User: The target is a DNA alkylation repair enzyme from Clostridia.

Target sequence: MKLDIRQKLFAAADPKYKAFHKKLIPDVQEDKIIGVRIPQLRKLGKKLESDDFAWDYYEEVMLHGFYIGYKKMEYSERLSLLDGFVPRIDNWAVCDCVCASLKFIEKKRTEFLQYLKKYMDSEKEYELRFAAVILMDYYLTDDYIDFSLNWLKSVKSEYYYVQMAVAWALCTAFTKYQDKVMPVLESKTLPKDVQNRTISKIRDSFRVDRNTKEYLKTLRA

Starting binder: MITDEEIDKAFDKGFKKFLKKMQKRIKKSGPDDFDIFLDSLSKEDYEELVDEYRDFLHFLLYLADR

Computed backbone of the complex, before any changes:
Amino acid sequence: MKLDIRQKLFAAADPKYKAFHKKLIPDVQEDKIIGVRIPQLRKLGKKLESDDFAWDYYEEVMLHGFYIGYKKMEYSERLSLLDGFVPRIDNWAVCDCVCASLKFIEKKRTEFLQYLKKYMDSEKEYELRFAAVILMDYYLTDDYIDFSLNWLKSVKSEYYYVQMAVAWALCTAFTKYQDKVMPVLESKTLPKDVQNRTISKIRDSFRVDRNTKEYLKTLRA
Amino acid sequence: MITDEEIDKAFDKGFKKFLKKMQKRIKKSGPDDFDIFLDSLSKEDYEELVDEYRDFLHFLLYLADR
């Protein structure tokens, strides 16, 4: 089946949603945003028969990512497609939404972690964010929590969206592995902004008791 | 497993609730003034808005795929 993907995207545009969303993804130029709601992009992505379409609009980049996440394919082909996709991530929404779709990682954690290392070693904002969000989504588990925390605490990037993702991942880890994350915060080895944002996110959580929230306040850098 | 229709409804409901919460907090006019509303935010309010929207979006997609 040959799809006119761009035609479908413009047909699904919601100008009111675009007016809101464009301000929350400021790294994307407005003329590259059609205005399709994320659930609609997910729905279209699940129906794609091929990835033979353009990369010009923010929505098209997200659809390429969803194709990789939802289409049945061999693992090696999926990694080949990720090689083309991950360097093209240019905003947090494409990064985070596509990471959530990469459920195949749950059955390939050992192998995929080796693949992920090149993005863990990257100096590019959204490649580093991709690594952080993947760890948060798939590697906050008993077998991998120590590895994940060791890498997350080692991130020295000053990029805003990397620091936000690291703080988000550490907060997520805290709700399940409090005893492992607390020493990281107590050590105060995190960059100041990451330390303080992690503490703020944890203190906003309904899953953390009041006494712990009060103690965490004393750990601000 | 949540259906595509249920995801669409949850997004619409959550998006409207989120916008109403933020507008009430800042006491600006309705959704048709998003550019004015968003441009009027302090840096702190903008960062909080992005954080809350990202959390909502990620949670919705995570739920959708479970």

Reply: All structures and binding effects discussed here are predicted by computation, not measured in a laboratory.

User: What does F18V/L38Q/Y46W/H58I do to the binder?

Reply: It is expected to hurt. In the parent, Phe18 (helix 1) and Leu38 (helix 2) lie against the target's Phe20, while in helix 3 Tyr46 and His58 hydrogen-bond to the target's Lys23 backbone and Asp137, respectively. Isoleucine cannot make the Asp137 bond, but the variant has no reliable placement, so the cause stays open.

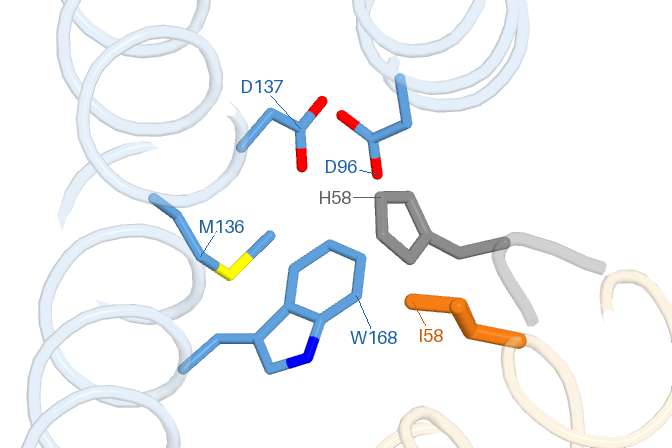
H58I, overlaid on the parent's pose near target Asp137 and Trp168, with the old side chain gray, the new one orange and target residues blue. Dashes in these pictures mark polar contacts in a single prediction; the text counts only contacts that most of the models share.

User: And F18Q/H58K?

Reply: This scores below the parent, with an uncertain pose. Glutamine is a polar partner for the target's Phe20, and lysine, though able to pair with its Asp137, lacks histidine's ring to lay against its Trp168. Either could matter.

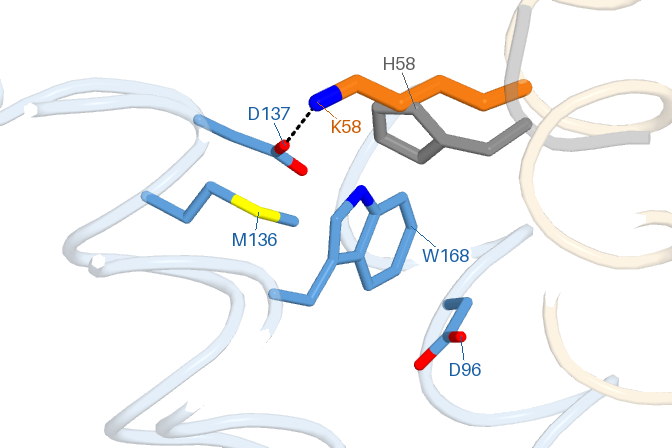
H58K beside target Met136, Asp137 and Trp168.

User: What about L61M/D65F, at the end of helix 3?

Reply: The predicted effect is negative. The parent's Leu61 touches target Ile38 and Cys97, and its Asp65 forms a salt bridge with target Arg42 and a hydrogen bond with target Tyr70. Phenylalanine can make neither bond, though the new contacts cannot be reliably modelled.

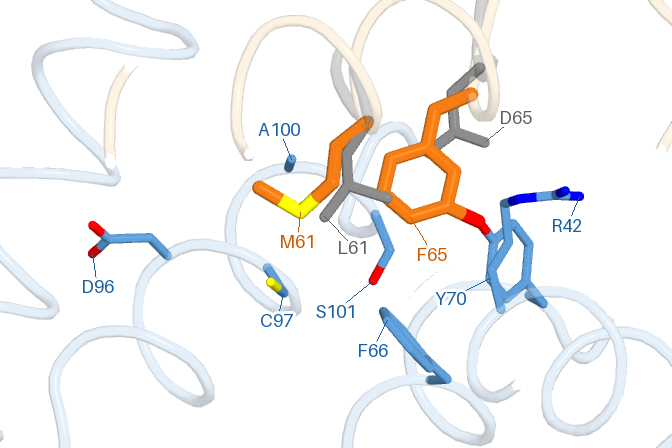
D65F and L61M near target Arg42, Tyr70 and Cys97.

User: How does I7V/L19I/R54Q fare?

Reply: It is predicted to bind better and becomes the parent. In helix 1, Val7 and Ile19 keep their predecessors' contacts with target Pro39 and Phe20. In helix 3, Arg54 sits close to the target's positive Arg129 and Lys201; neutral Gln54 still touches target Trp92 and plausibly relieves that repulsion, although this step does not isolate it.

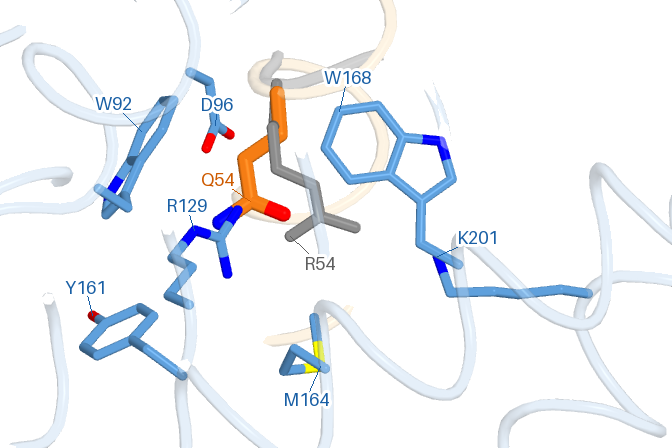
R54Q among target Trp92, Arg129, Trp168 and Lys201.

User: What happens with I19G/D55V/D65E?

Reply: It scores far below the parent and has no dependable pose. Glycine removes the side chain touching target Phe20 and tends to destabilize helices, while valine cannot keep Asp55's hydrogen bond to target Trp168. Glu65 retains its charge but is longer, which might disturb the fit at target Arg42 and Tyr70.

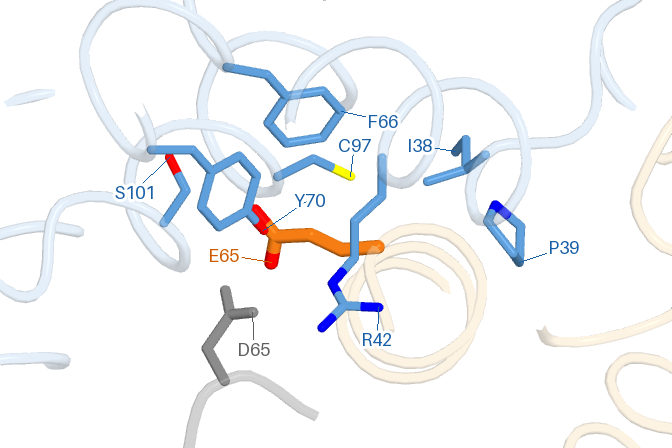
D65E, overlaid on the parent's pose near target Arg42 and Tyr70.

User: And K21R/V50Y?

Reply: This is expected to help, and both substitutions carry forward. Val50, in helix 3, only grazes the target's Leu24 and Trp92. Tyr50 reaches the target's Trp92, Tyr161 and Met164 and hydrogen-bonds to its Arg129. Binder position 21 makes no lasting contact before or after, so the likelier explanation is tyrosine filling a largely hydrophobic patch with a polar edge.

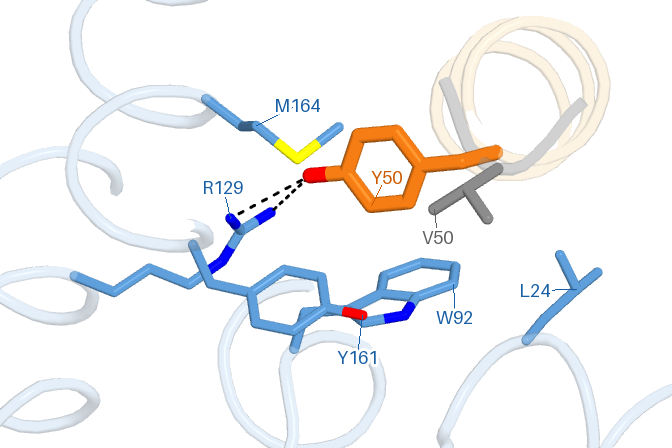
V50Y with target Trp92, Arg129, Tyr161 and Met164.

User: What does F18L/I26V/Y46F/L61A do?

Reply: It is expected to be a stronger binder and becomes the parent. Leu18 still touches target Phe20, and Val26, like Ile26, stays off the interface. Phe46 keeps contact with target Leu24 but loses tyrosine's hydrogen bonds to that residue's backbone and to target Tyr161. Ala61 gives up target Cys97.

Elsewhere, binder Asp35 and Asp51 gain salt bridges to target Lys22 and Arg197, while binder Asp4 loses its own. The contacts do not clearly explain the improvement.

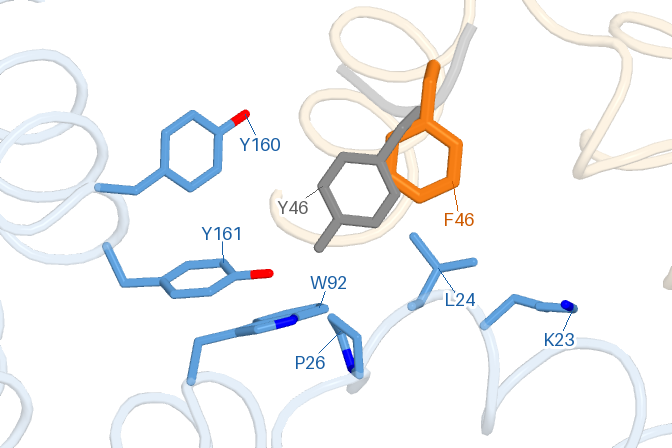
Y46F near target Leu24, Pro26, Tyr160 and Tyr161.

User: How about E52Y/Y53E/L57F, in the middle of helix 3?

Reply: It is predicted to bind worse. Binder Tyr53 hydrogen-bonds to the target's Tyr17 and His21 and nestles among its Phe20, Leu24 and Trp92. Glu53 loses Tyr17 and Phe20 and puts a charge in hydrophobic surroundings. That may outweigh Phe57's added contacts with target His21, Ala93 and Cys97. Binder position 52 stays clear of the target.

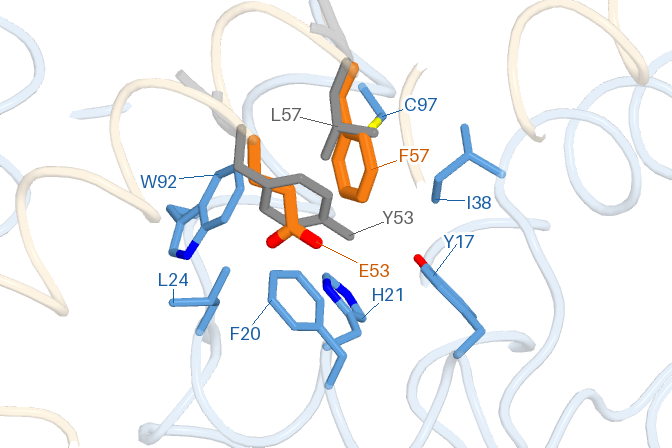
Y53E and L57F among target Tyr17, Phe20, His21 and Trp92.

User: What comes of F15L/P31K/F34K/Y50V?

Reply: This scores below the parent. Leu15 keeps phenylalanine's contacts with target Tyr17 and Phe20, and binder loop position 31 remains off the interface. However, Lys34 abandons helix 2's hold on target Lys16, Ala19 and Phe20, and Val50 loses target Tyr161 and Arg129. Both lost rings probably contribute.

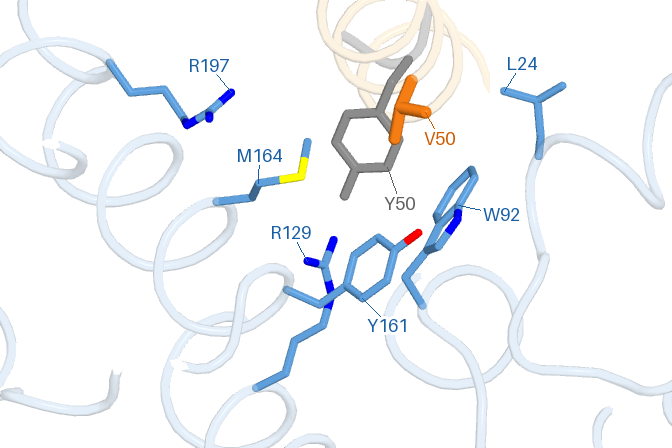
Y50V near target Trp92, Arg129, Tyr161 and Met164.

User: And D8Q/Y50V/Q54R/H58K?

Reply: The predicted effect is strongly negative. Val50 again loses tyrosine's reach, and Arg54 brings positive charge back beside target Arg129, both plausible costs. Lys58 forms a salt bridge with target Asp137 but loses target Met136. Gln8 trades a hydrogen bond to target Gln40 for one to the target's Pro39 backbone.

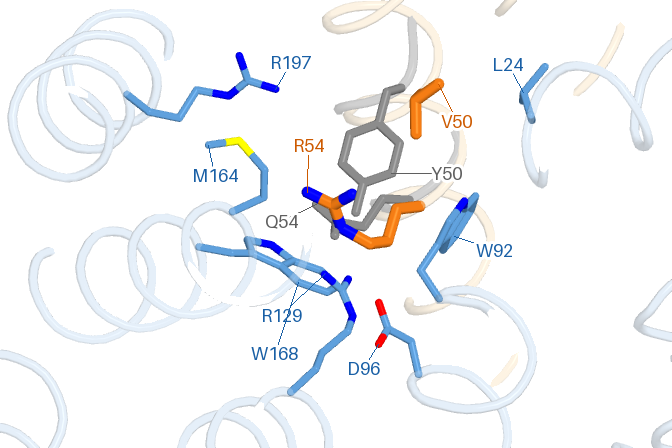
Q54R and Y50V near target Trp92, Arg129 and Trp168.

User: What about F11Q/D35Q?

Reply: It is expected to hurt considerably. In helix 1, Phe11 spans the target's Tyr17, Arg37 and Pro39, whereas Gln11 reaches only Pro39. In helix 2, neutral Gln35 loses aspartate's salt bridge to target Lys22. Either the lost ring or the lost charge could be responsible.

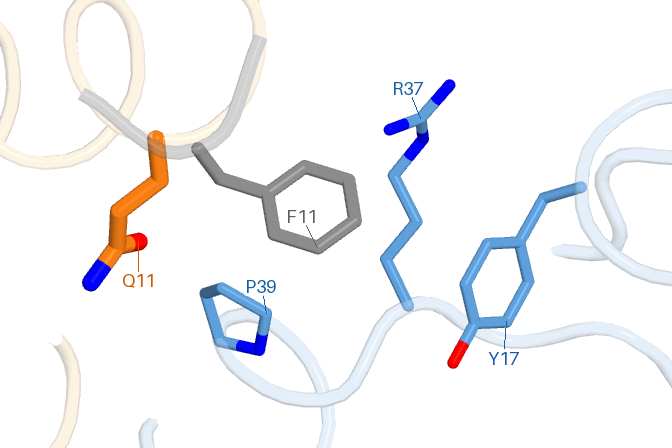
F11Q beside target Tyr17, Arg37 and Pro39.

User: How does P31L/Q54A/H58F/L60Y do?

Reply: It is predicted to bind much worse. Phe58 stays against target Trp168 but loses histidine's hydrogen bond to target Asp137, and Ala54 touches target Trp92 instead of Trp168. Binder Leu31 and Tyr60 add no stable contacts. A ring alone may not suffice at position 58, though these effects cannot be separated.

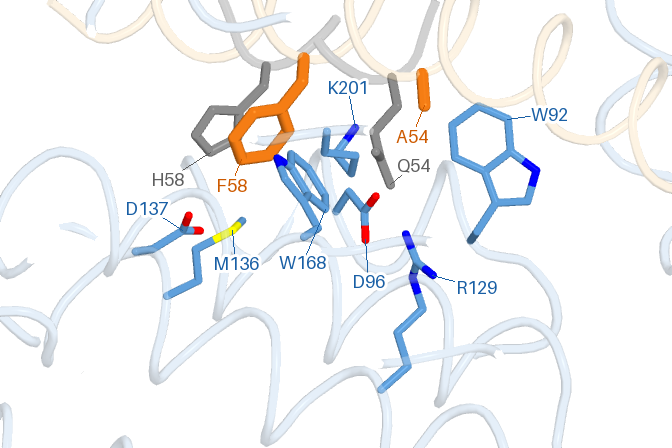
H58F and Q54A near target Trp92, Asp137 and Trp168.

User: What does F11H/L38P/A61L do?

Reply: It scores far below the parent. His11 keeps phenylalanine's partners, and Leu61 regains target Cys97. Pro38, however, loses leucine's packing against target Phe20 and Lys23, leaving a backbone hydrogen bond to Lys23. Proline may distort helix 2, since nearby binder residues Phe34 and Asp35 also lose contacts.

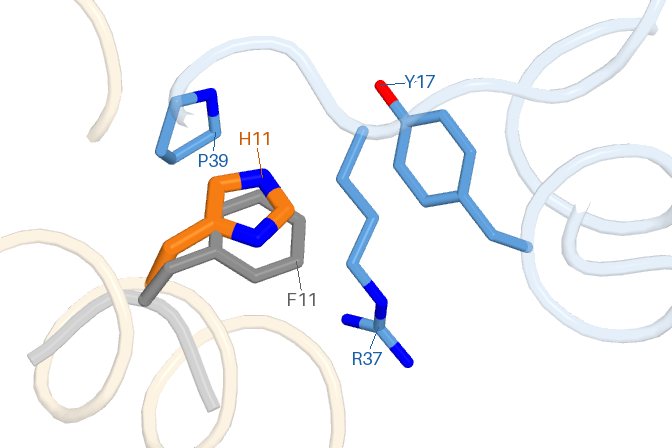
F11H beside target Tyr17, Arg37 and Pro39.

User: And D51N/Q54F/D55R/D65M, along helix 3?

Reply: This is expected to be a much weaker binder. Asn51 replaces salt bridges to target Arg197 and Lys201 with a hydrogen bond to Lys201, and Arg55 loses the hydrogen bond to target Trp168. Met65 loses the bonds to target Lys46 and Tyr70. Phe54 lies against target Trp92 and Trp168, but that apparently cannot offset removing acids from a positive surface.

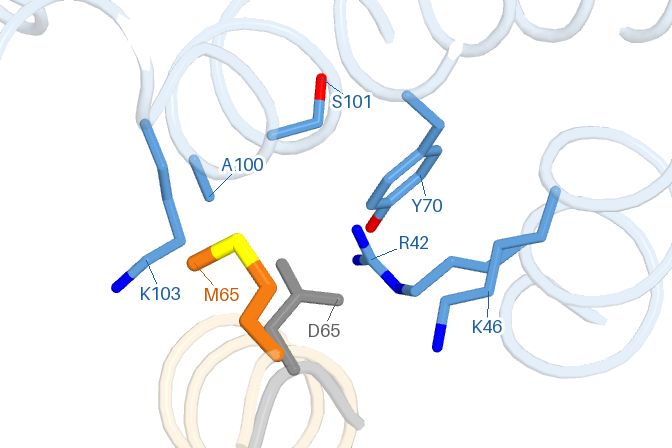
D65M near target Lys46, Tyr70, Ser101 and Lys103.

User: What happens with D39S/E47K/L49M/D65Y?

Reply: It is expected to hurt badly, and the binder shifts position. The parent's Asp39, Glu47 and Asp65 pair with target Lys23, Arg197 and Lys46, respectively, and all those salt bridges disappear. Met49 also loses leucine's contact with target Phe20. Lost charge complementarity is again a plausible cause.

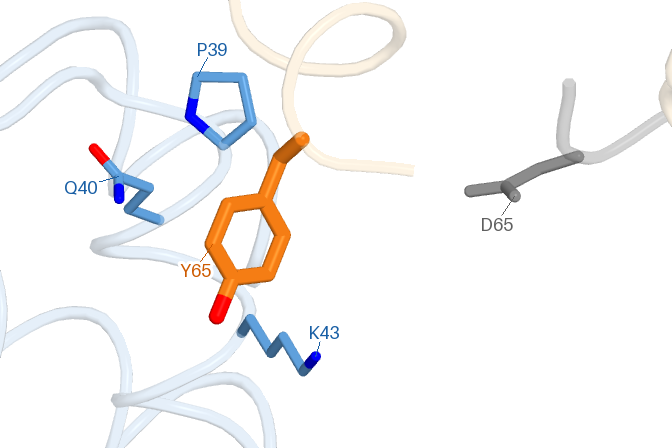
D65Y, with the parent overlaid on the new pose, near target Pro39, Gln40 and Lys43.

User: How about F34K/D51S/Y53E/A61G?

Reply: The predicted effect is negative. Lys34 again disengages, and Glu53 again loses target Tyr17 and Phe20. Ser51 hydrogen-bonds to target Lys201 but forms no salt bridges, while Gly61, like alanine, hardly meets the target. The result fits a preference for rings at binder positions 34 and 53, without isolating either.

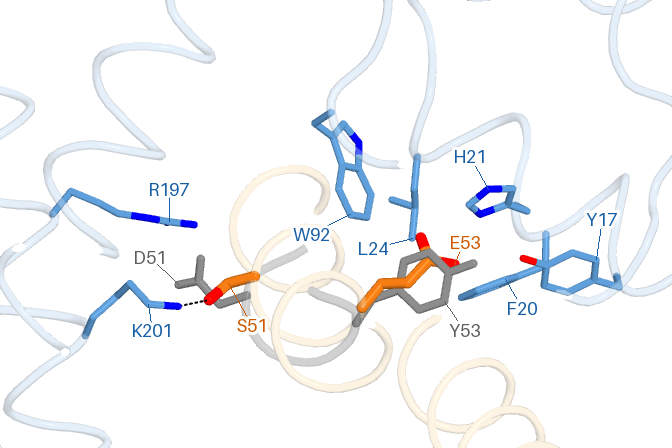
Y53E and D51S with target Tyr17, His21, Trp92, Arg197 and Lys201.

User: And D35N/D39E/Y50F/A64V?

Reply: It is predicted to bind far worse. Phe50 preserves tyrosine's packing but has no hydroxyl for target Arg129, and Asn35 loses the salt bridge to target Lys22. Glu39 still pairs with target Lys23. Val64 touches target Arg42 but loses the backbone hydrogen bond to target Lys46. Several lost polar interactions may add up.

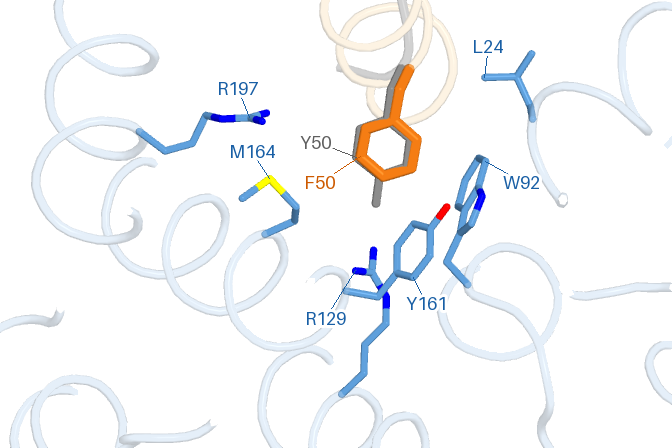
Y50F near target Trp92, Arg129, Tyr161 and Met164.

User: What does D8T/F11D/Y53N do?

Reply: It scores far below the parent and cannot be placed with confidence. Small polar side chains replace Phe11's ring over target Tyr17 and Pro39, and Tyr53's between target Phe20 and Trp92, probably leaving those surfaces poorly covered. Thr8 may also miss aspartate's partner, target Gln40.

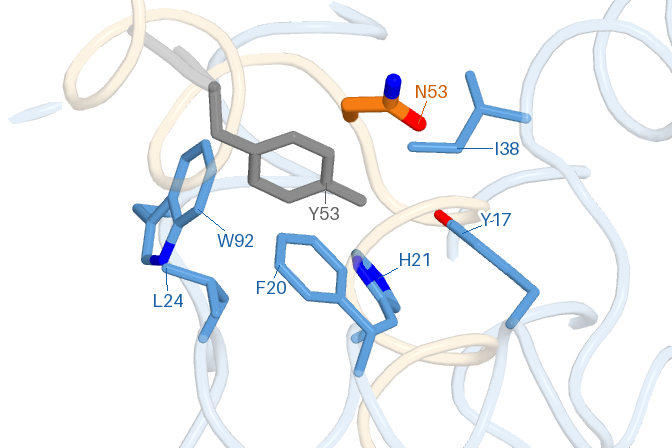
Y53N, overlaid on the parent's pose among target Tyr17, Phe20, His21 and Trp92.

User: Which design is best overall?

Reply: The one from the seventh step, carrying I7V/F18L/L19I/K21R/I26V/Y46F/V50Y/R54Q/L61A. It is predicted to bind far better than the starting binder, and its interface is modelled with confidence.

Final binder: MITDEEVDKAFDKGFKKLIKRMQKRVKKSGPDDFDIFLDSLSKEDFEELYDEYQDFLHFLAYLADR

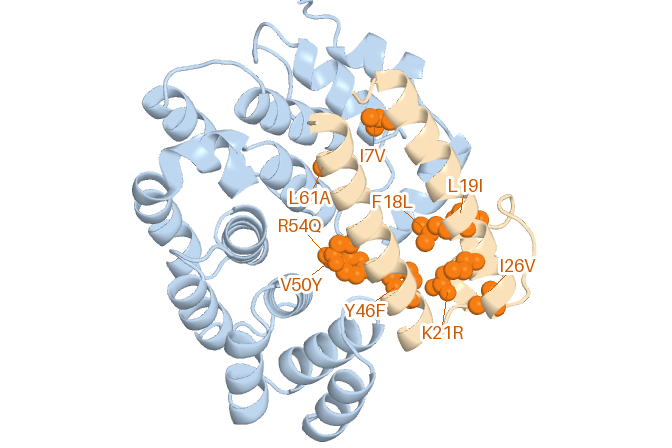
The final complex, with the target pale blue, the binder pale orange and side chains that differ from the start as orange spheres.

User: So what does this target want from a binder?

Reply: The predictions favor a hydrophobic center flanked by acids, although every step combines substitutions, so individual roles are inferred. Binder Phe11, Phe15, Leu18, Ile19, Phe34 and Leu38 cover the target's surface around Tyr17 and Phe20. Tyr50 and Tyr53 flank target Trp92, offering both rings and hydrogen bonds, with Leu57 alongside. His58 suits the meeting of target Asp137 and Trp168, and neutral glutamine suits binder position 54, near target Arg129.

Acids are favored at binder positions 12, 35, 39, 47, 51 and 65, facing target Arg37, Lys22, Lys23, Arg197, Lys201 and Lys46. Smaller nonpolar side chains are tolerated at binder positions 7, 18 and 61. The predictions argue against removing those acids, adding positive charge along the contact face of helix 3, replacing the rings at 11, 34, 50 and 53 with small or charged residues, or putting proline or glycine in the contacting helices.